Side-chain replacements in an antibody Fv modelled against MraZ

The surface that the Fv covers on MraZ, a transcriptional regulator from Halalkalibacterium halodurans, is assembled from loops, strands and a short stretch of helix. It is rich in charged residues of both signs. All structures and binding effects described here come from computation, and none has been measured.

Target sequence: MFMGEYRHNVDEKGRMIIPAKFREELGETFVVTRGLDRCLFVYPQVEWKKLEESLKNLPFTKKDARAFTRFFFSGATECELDKQGRVNIASPLREFAQLKKECVVIGVSNRVEIWSKELWEEYFAESEESFSEIAENIVDFDL

Starting Fv: VH: EVQLQESGAELMKPGASVKISCKATGYTKPRKHMEWIKQRPGHSLEWIGEIQTNTGDEYYNEKVKGKVTFTADASSNTAYMQLSSLTSEDSAVYYCARYTFFSTYWGQGTTLTVSS VL: DIELTQSPATLSVTPGDSVSLSCRASQSIEEYFHWYQQKSHESPRLLIKYADKLASGIPSRFSGSGSGTDFTLSINSVETEDFGVYFCQQLYDDETTFGGGTKLDIK

Predicted complex (target, then binder):
Amino acid sequence: MFMGEYRHNVDEKGRMIIPAKFREELGETFVVTRGLDRCLFVYPQVEWKKLEESLKNLPFTKKDARAFTRFFFSGATECELDKQGRVNIASPLREFAQLKKECVVIGVSNRVEIWSKELWEEYFAESEESFSEIAENIVDFDL
Amino acid sequence: EVQLQESGAELMKPGASVKISCKATGYTKPRKHMEWIKQRPGHSLEWIGEIQTNTGDEYYNEKVKGKVTFTADASSNTAYMQLSSLTSEDSAVYYCARYTFFSTYWGQGTTLTVSS
Amino acid sequence: DIELTQSPATLSVTPGDSVSLSCRASQSIEEYFHWYQQKSHESPRLLIKYADKLASGIPSRFSGSGSGTDFTLSINSVETEDFGVYFCQQLYDDETTFGGGTKLDIK
């Protein structure tokens, strides 16, 4: 279970520290891919396999299902942590998420997300404004 | 399981060159680096440098610049270290190693003896 | 370069004794610090990772402590298989360095 928000920089070689709290659950290898927003999704192998199984059930004949699968899997890279707990983020993924220097790393239950600081702040400010409406639109959700 | 297998012991003359290999096995899909460590008899361990086997990027200890060259063959998951212009100071055991946050692997060592 | 200074250079003990080995860094390296054991004609064996975490398969009589600049390896009730040379390593820099070693001898 991933929770919390952490701030780390990506260096000139594309390496970024993964918060210590997240390292054990991510494990020896994990997957980094494009997020549904301009961010990166990071999955432990167990969670990646669950996602892969769910995607097999999408109707292959539907255009949107094929587009989603191509988007998600074509960007996916298997990664490991180096001796200092850093992940090397490939250049295409850094460009997609606009990772330049300051990043925000968040835990979102079954995955970790990596955002540029600027894009996270924009997203968070916008989400705060509409959070009540978002919560009201979620079926079968009680606080 | 991950294992690092180095090439066998070498007996060389001064002025020659030698190439030591380190083959990694037990990976399913490596995005990997390889580090090289020197140990003279009765001395501590000395970092020589590293290579990123997927990109070919090389990093050397300043003390060995011009002496050592790293190469790699990603398809066979093998890294190489070449030492040139050998002297008796190059007589040592040479280890390859991999460090990740969770795991540390060392080769068995390659003994290099340089004598006239 | 970050220098690591190990002390003592040699330590003579009787099996059953408890001992401590010291390693000091020339600057703070936080917890990016390992302890190794090396026996004659073998590659180094990882004992303690990240200052205080026991490596897989290592007996619990080994423990590590410290952070920053001063690090200690403790062996509780030394056994005959524990004799050999012990090295410390910093991993704070990309260019890793090692201490000079401490030889643990039977008295």

Numbering is sequential along each chain. Binder residues are labelled VH or VL, and unlabelled residues belong to MraZ. The site centres on the loop from Glu80 to Gly85, together with Arg23 and Glu24 in a helix, Lys13, Gly27 and Glu28 in other loops, and strand residues including Arg15 and Arg86. Each variant is made from, and compared with, the incumbent, meaning the best design up to that point.

1. VL Y32T and VL Y92S replace aromatic residues with small hydroxyl-bearing ones. VL Tyr32 packs against Gln84, and the backbone of VL Tyr92 hydrogen-bonds to the same residue. The modelled interface deteriorates, and the starting design remains the incumbent. VL Thr32 only grazes Lys83, while VL Ser92 makes marginal contact with Gln84. A looser hold on Gln84 is the likely cause, although the share of each replacement is unknown.

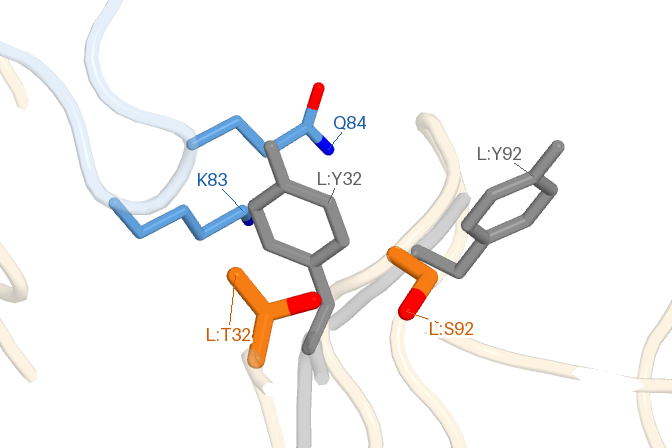
VL Y32T and VL Y92S beside Lys83 and Gln84, with old side chains in gray, new ones in orange and target residues in blue. The close-ups each come from a single predicted structure, whose polar contacts are dashed; the text counts only contacts that most of the models share.

2. VH R98Q is combined with VL Y50R. VH Arg98 forms a salt bridge with Glu80, and VL Tyr50 lies against Lys83 and hydrogen-bonds to its backbone. The result is a large predicted loss, so neither is kept. The Fv cannot be placed reliably on the target, leaving no contacts to interpret. An arginine beside Lys83 may be repelled, but the variant also removes the charge that pairs with Glu80.

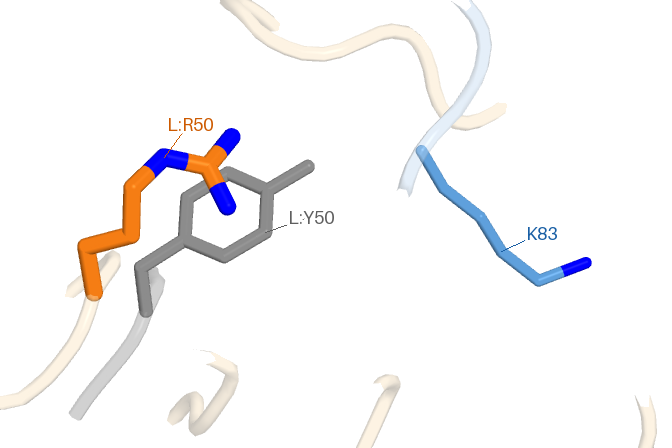
VL Y50R beside Lys83.

3. VH Y99R and VH F102L both alter CDR-H3. VH Tyr99 rests on Lys83, while VH Phe102 covers Arg23, Glu24, Gly27 and Glu28. This pair is predicted to be strongly deleterious and is discarded. No dependable binding geometry emerges. Positive charge near Lys83 and the loss of a broad, flat ring at VH 102 are both plausible causes.

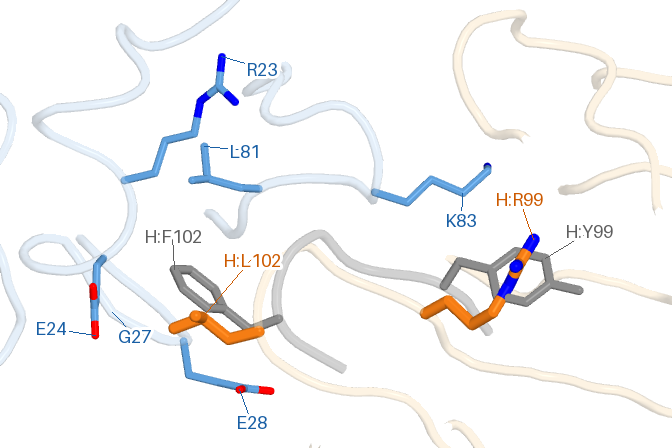
VH F102L and VH Y99R with Arg23, Glu24, Gly27, Glu28, Leu81 and Lys83.

4. VH R98G removes the side chain that pairs with Glu80. It is accompanied by VL L91S, at a leucine that packs against Lys83 and hydrogen-bonds to Gln84 through its backbone. The combination is predicted to be neutral, and the incumbent stands. VH Gly98 has no persistent target contact, whereas VL Ser91 preserves the interactions of the leucine. The Glu80 salt bridge thus appears dispensable in this setting. That shifts suspicion in variant 2 toward VL Y50R, although glutamine at VH 98 need not behave like glycine.

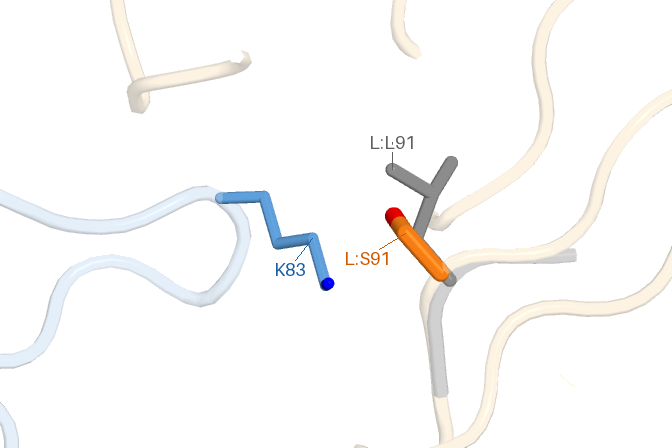
VL L91S beside Lys83.

5. VL L91W alone puts a bulky indole in place of the leucine that contacts Lys83 and Gln84. The modelled interface deteriorates sharply, and the leucine stays. The position of the Fv on MraZ becomes uncertain. Since serine is accommodated here, the likeliest explanation is that tryptophan is too large and prevents the backbone from approaching Gln84.

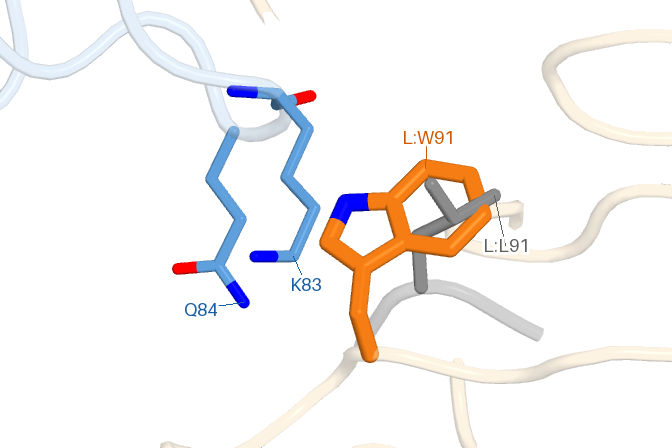
VL L91W beside Lys83 and Gln84.

6. VL D94N exchanges a carboxylate for an amide of almost the same shape. VL Asp94 forms salt bridges with Arg15 and Arg86, and its backbone hydrogen-bonds to Lys83. A large predicted loss follows, and the replacement is rejected. The model yields no trustworthy arrangement of the complex. Because size hardly changes, the negative charge is probably what these arginines require.

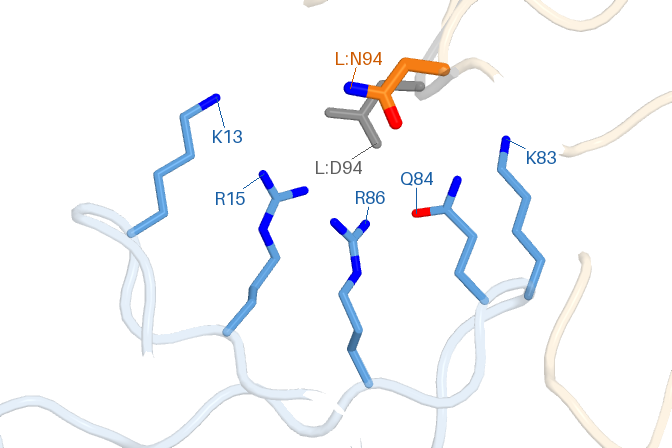
VL D94N with Lys13, Arg15, Lys83, Gln84 and Arg86.

7. VH R31M and VL D93Q each remove a charge at the margin of the interface. VH Arg31 only brushes Glu80, and VL Asp93 lightly contacts Lys83 and Gln84. The modelled interface improves, and this variant becomes the incumbent. VH Met31 makes no consistent contact with MraZ, while VL Gln93 gains a hydrogen bond from its backbone to Gln84. The glutamine may let CDR-L3 settle more closely against the target loop, but neither replacement is tested separately.

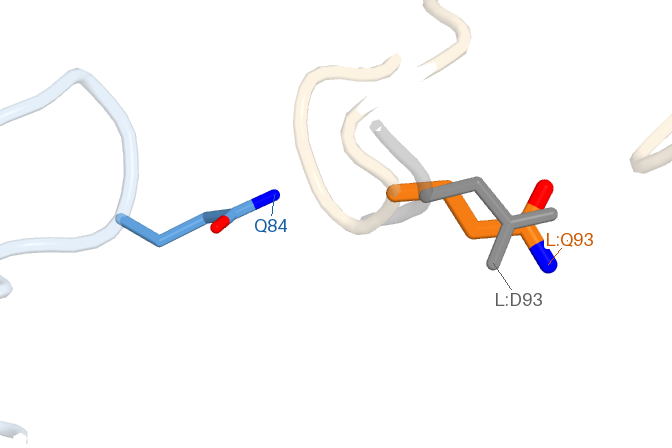
VL D93Q beside Gln84.

8. VH F102Q substitutes a flexible polar side chain for the ring that spans Arg23, Glu24, Gly27 and Glu28. It is predicted to be strongly deleterious, and the phenylalanine is retained. VH Gln102 still lies against Gly27 and Glu28 and hydrogen-bonds to the Arg23 backbone, but no longer packs on Arg23 or Glu24. Even though the patch is charged, broad nonpolar coverage seems to be worth more than the new hydrogen bond, perhaps because the hydrocarbon portions of these residues offer a surface for the ring.

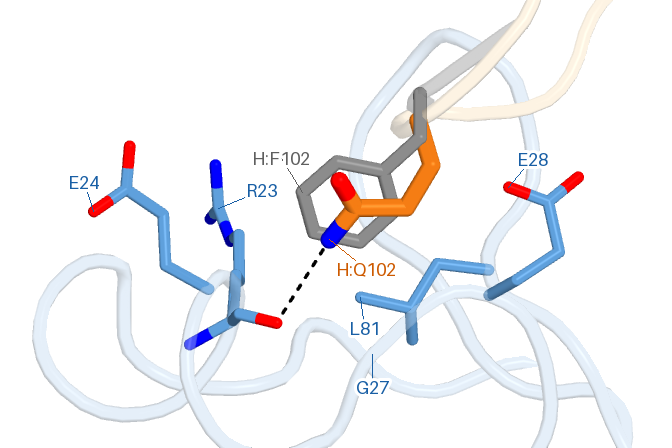
VH F102Q with Arg23, Glu24, Gly27, Glu28 and Leu81.

9. VH F101V is paired with VL D94N. VH Phe101 packs against Arg23, Leu81 and Gly85 and makes backbone-to-backbone hydrogen bonds with Leu81 and Asp82, while VL Asp94 pairs with Arg15 and Arg86. The predicted loss is large, and the incumbent is unchanged. VH Val101 keeps only the packing on Leu81 and the bond to Asp82. VL Asn94 retains the backbone bond to Lys83 and hydrogen-bonds to Arg86, but the salt bridges are gone. Elsewhere, VH Glu35 gains packing on Lys83, and VH Lys32 loses a hydrogen bond to the Glu78 backbone. Since VL D94N is damaging by itself in variant 6, the cost of the valine cannot be isolated.

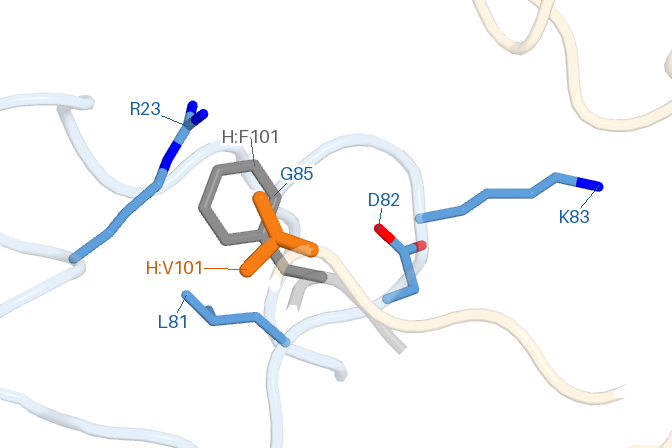
VH F101V with Arg23, Leu81, Asp82, Lys83 and Gly85.

10. VH F101V and VH F102N replace the adjacent CDR-H3 rings, which together cover Arg23, Glu24, Gly27, Glu28, Leu81 and Gly85. The modelled interface deteriorates severely, and both replacements are dropped. No well-defined complex is obtained. The shorter side chains presumably leave much of this surface uncovered, consistent with variant 8.

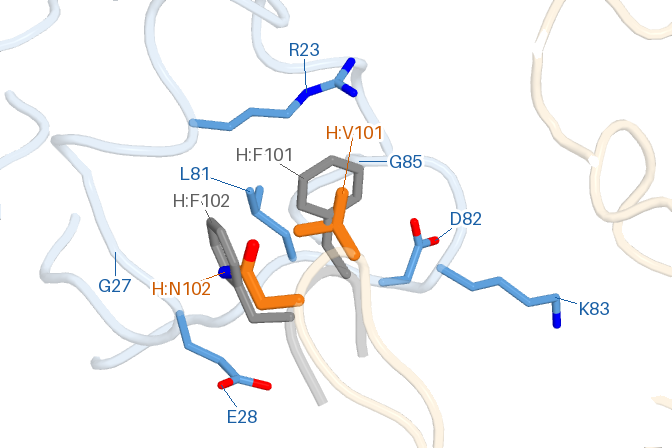
VH F101V and VH F102N with Arg23, Gly27, Glu28, Leu81, Asp82, Lys83 and Gly85.

11. VH F101Y adds a hydroxyl to the ring that lies against Arg23, Leu81 and Gly85. The replacement is predicted to be beneficial and is carried forward in the new incumbent. VH Tyr101 maintains the same packing and the backbone hydrogen bonds with Leu81 and Asp82. A hydroxyl may suit the polar surroundings, but no new contact accounts for the predicted gain.

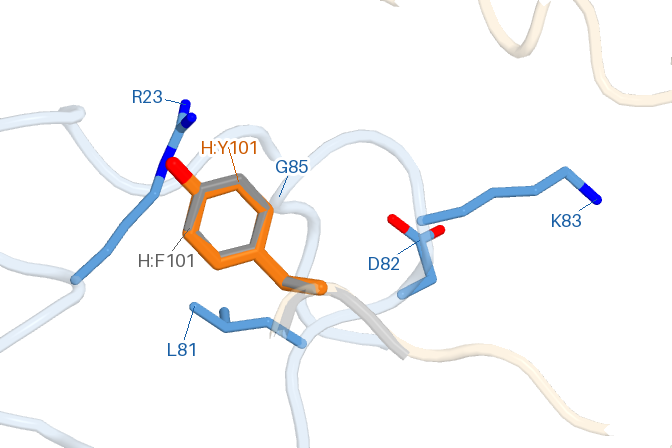
VH F101Y with Arg23, Leu81, Asp82, Lys83 and Gly85.

12. VH Y99L and VL F33L each convert an aromatic residue to leucine. VH Tyr99 packs against Lys83, whereas VL Phe33 has no regular contact with the target. A predicted gain results, and both replacements enter the incumbent. VH Leu99 still rests on Lys83, and VL Leu33 remains outside the interface. VH Lys32 gains packing on Cys79, while VL Asp94 loses its backbone bond to Lys83. Leucine appears sufficient to flank the hydrocarbon stem of the lysine, but the benefit could come from either replacement, perhaps through small shifts of the loops.

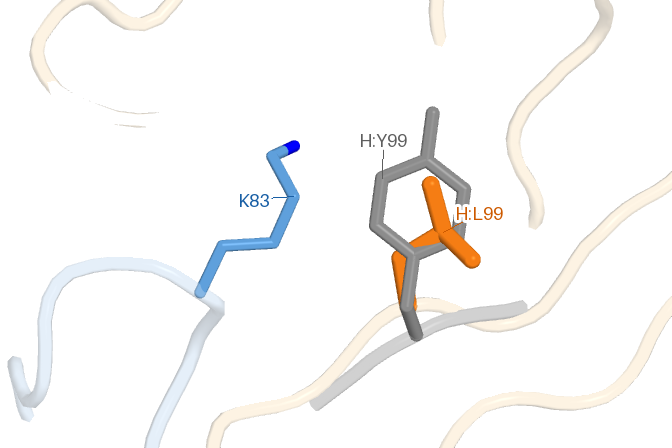
VH Y99L beside Lys83.

13. VH T100I is combined with VL Y50L. VH Thr100 skims the segment from Glu80 to Lys83, and VL Tyr50 hydrogen-bonds to the Lys83 backbone. The pair is predicted to be strongly deleterious and is not adopted. VH Ile100 packs against Glu28 and Glu80, while VL Leu50 loses steady contact with MraZ. New hydrogen bonds link VH Tyr101 to Arg23 and VH Tyr105 to Glu28. However, VH Leu99 loses its packing on Lys83, VH Lys32 its packing on Cys79, and VH Ser103 its hydrogen bond to Glu28. The isoleucine may displace CDR-H3, and the missing tyrosine may weaken the hold on Lys83.

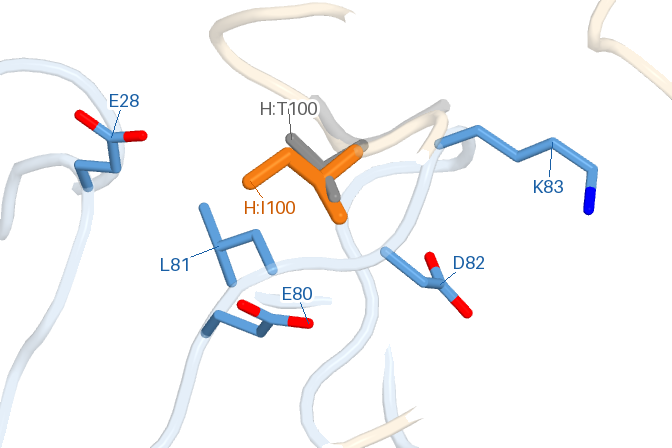
VH T100I with Glu28, Glu80, Leu81, Asp82 and Lys83.

14. VH F102I is made together with VL D94G. VH Phe102 covers Arg23, Glu24, Gly27 and Glu28, and VL Asp94 pairs with Arg15 and Arg86 and hydrogen-bonds to Gln84. The modelled interface deteriorates, so the incumbent is kept. VH Ile102 retains the packing except on Arg23, and VL Gly94 offers only a backbone bond to Lys83. VL Tyr32 gains a hydrogen bond to Arg23, but VH Lys32 no longer packs on Cys79, nor VH Tyr59 on Lys13. Reduced coverage and lost salt bridges probably explain the result. The contacts do not show why this predicted loss is smaller than that from VL D94N alone.

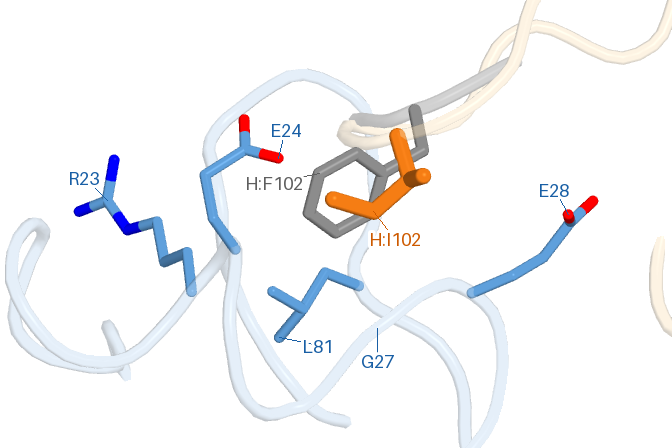
VH F102I with Arg23, Glu24, Gly27, Glu28 and Leu81.

The best design overall is variant 12, which carries VH R31M, Y99L and F101Y with VL F33L and D93Q. It shows a large predicted gain over the starting Fv, and its interface is modelled with confidence.

Final Fv: VH: EVQLQESGAELMKPGASVKISCKATGYTKPMKHMEWIKQRPGHSLEWIGEIQTNTGDEYYNEKVKGKVTFTADASSNTAYMQLSSLTSEDSAVYYCARLTYFSTYWGQGTTLTVSS VL: DIELTQSPATLSVTPGDSVSLSCRASQSIEEYLHWYQQKSHESPRLLIKYADKLASGIPSRFSGSGSGTDFTLSINSVETEDFGVYFCQQLYQDETTFGGGTKLDIK

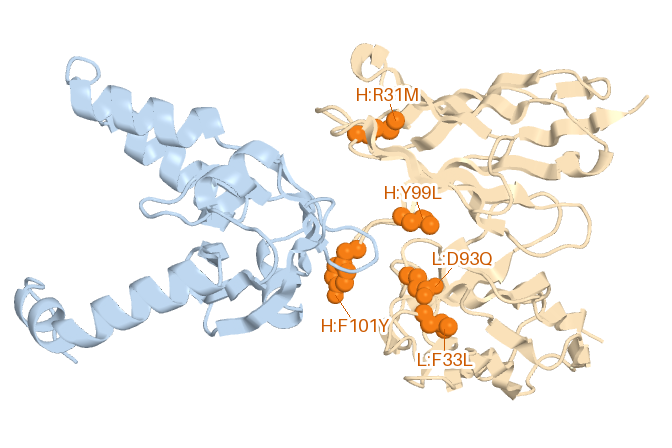
The complete final complex, with MraZ in pale blue, the Fv in pale orange and side chains that differ from the start as orange spheres.

The predictions favor a binder that pairs adjacent aromatic rings with a well-placed negative charge. Tyrosine is preferred at VH 101, where the ring covers Arg23, Leu81 and Gly85 and the backbone bonds to Leu81 and Asp82. Phenylalanine suits VH 102, over Arg23, Glu24, Gly27 and Glu28, and aspartate suits VL 94, facing Arg15 and Arg86.

The favored models also surround Lys83 with the charge of VH Glu35, packing from VH Leu99 and VL Leu91, and a hydrogen bond from VL Tyr50. Gln84 is held by the ring of VL Tyr32, by VL Asp94 and by backbone bonds from VL 91 and 93. The salt bridge from VH Arg98 to Glu80 appears less important.

The predictions most clearly disfavor tryptophan at VL 91, glutamine at VH 102 and asparagine at VL 94. Evidence from paired replacements, which is less certain, also argues against arginine near Lys83, isoleucine at VH 100, and non-aromatic residues at VH 101, VL 32, VL 50 or VL 92.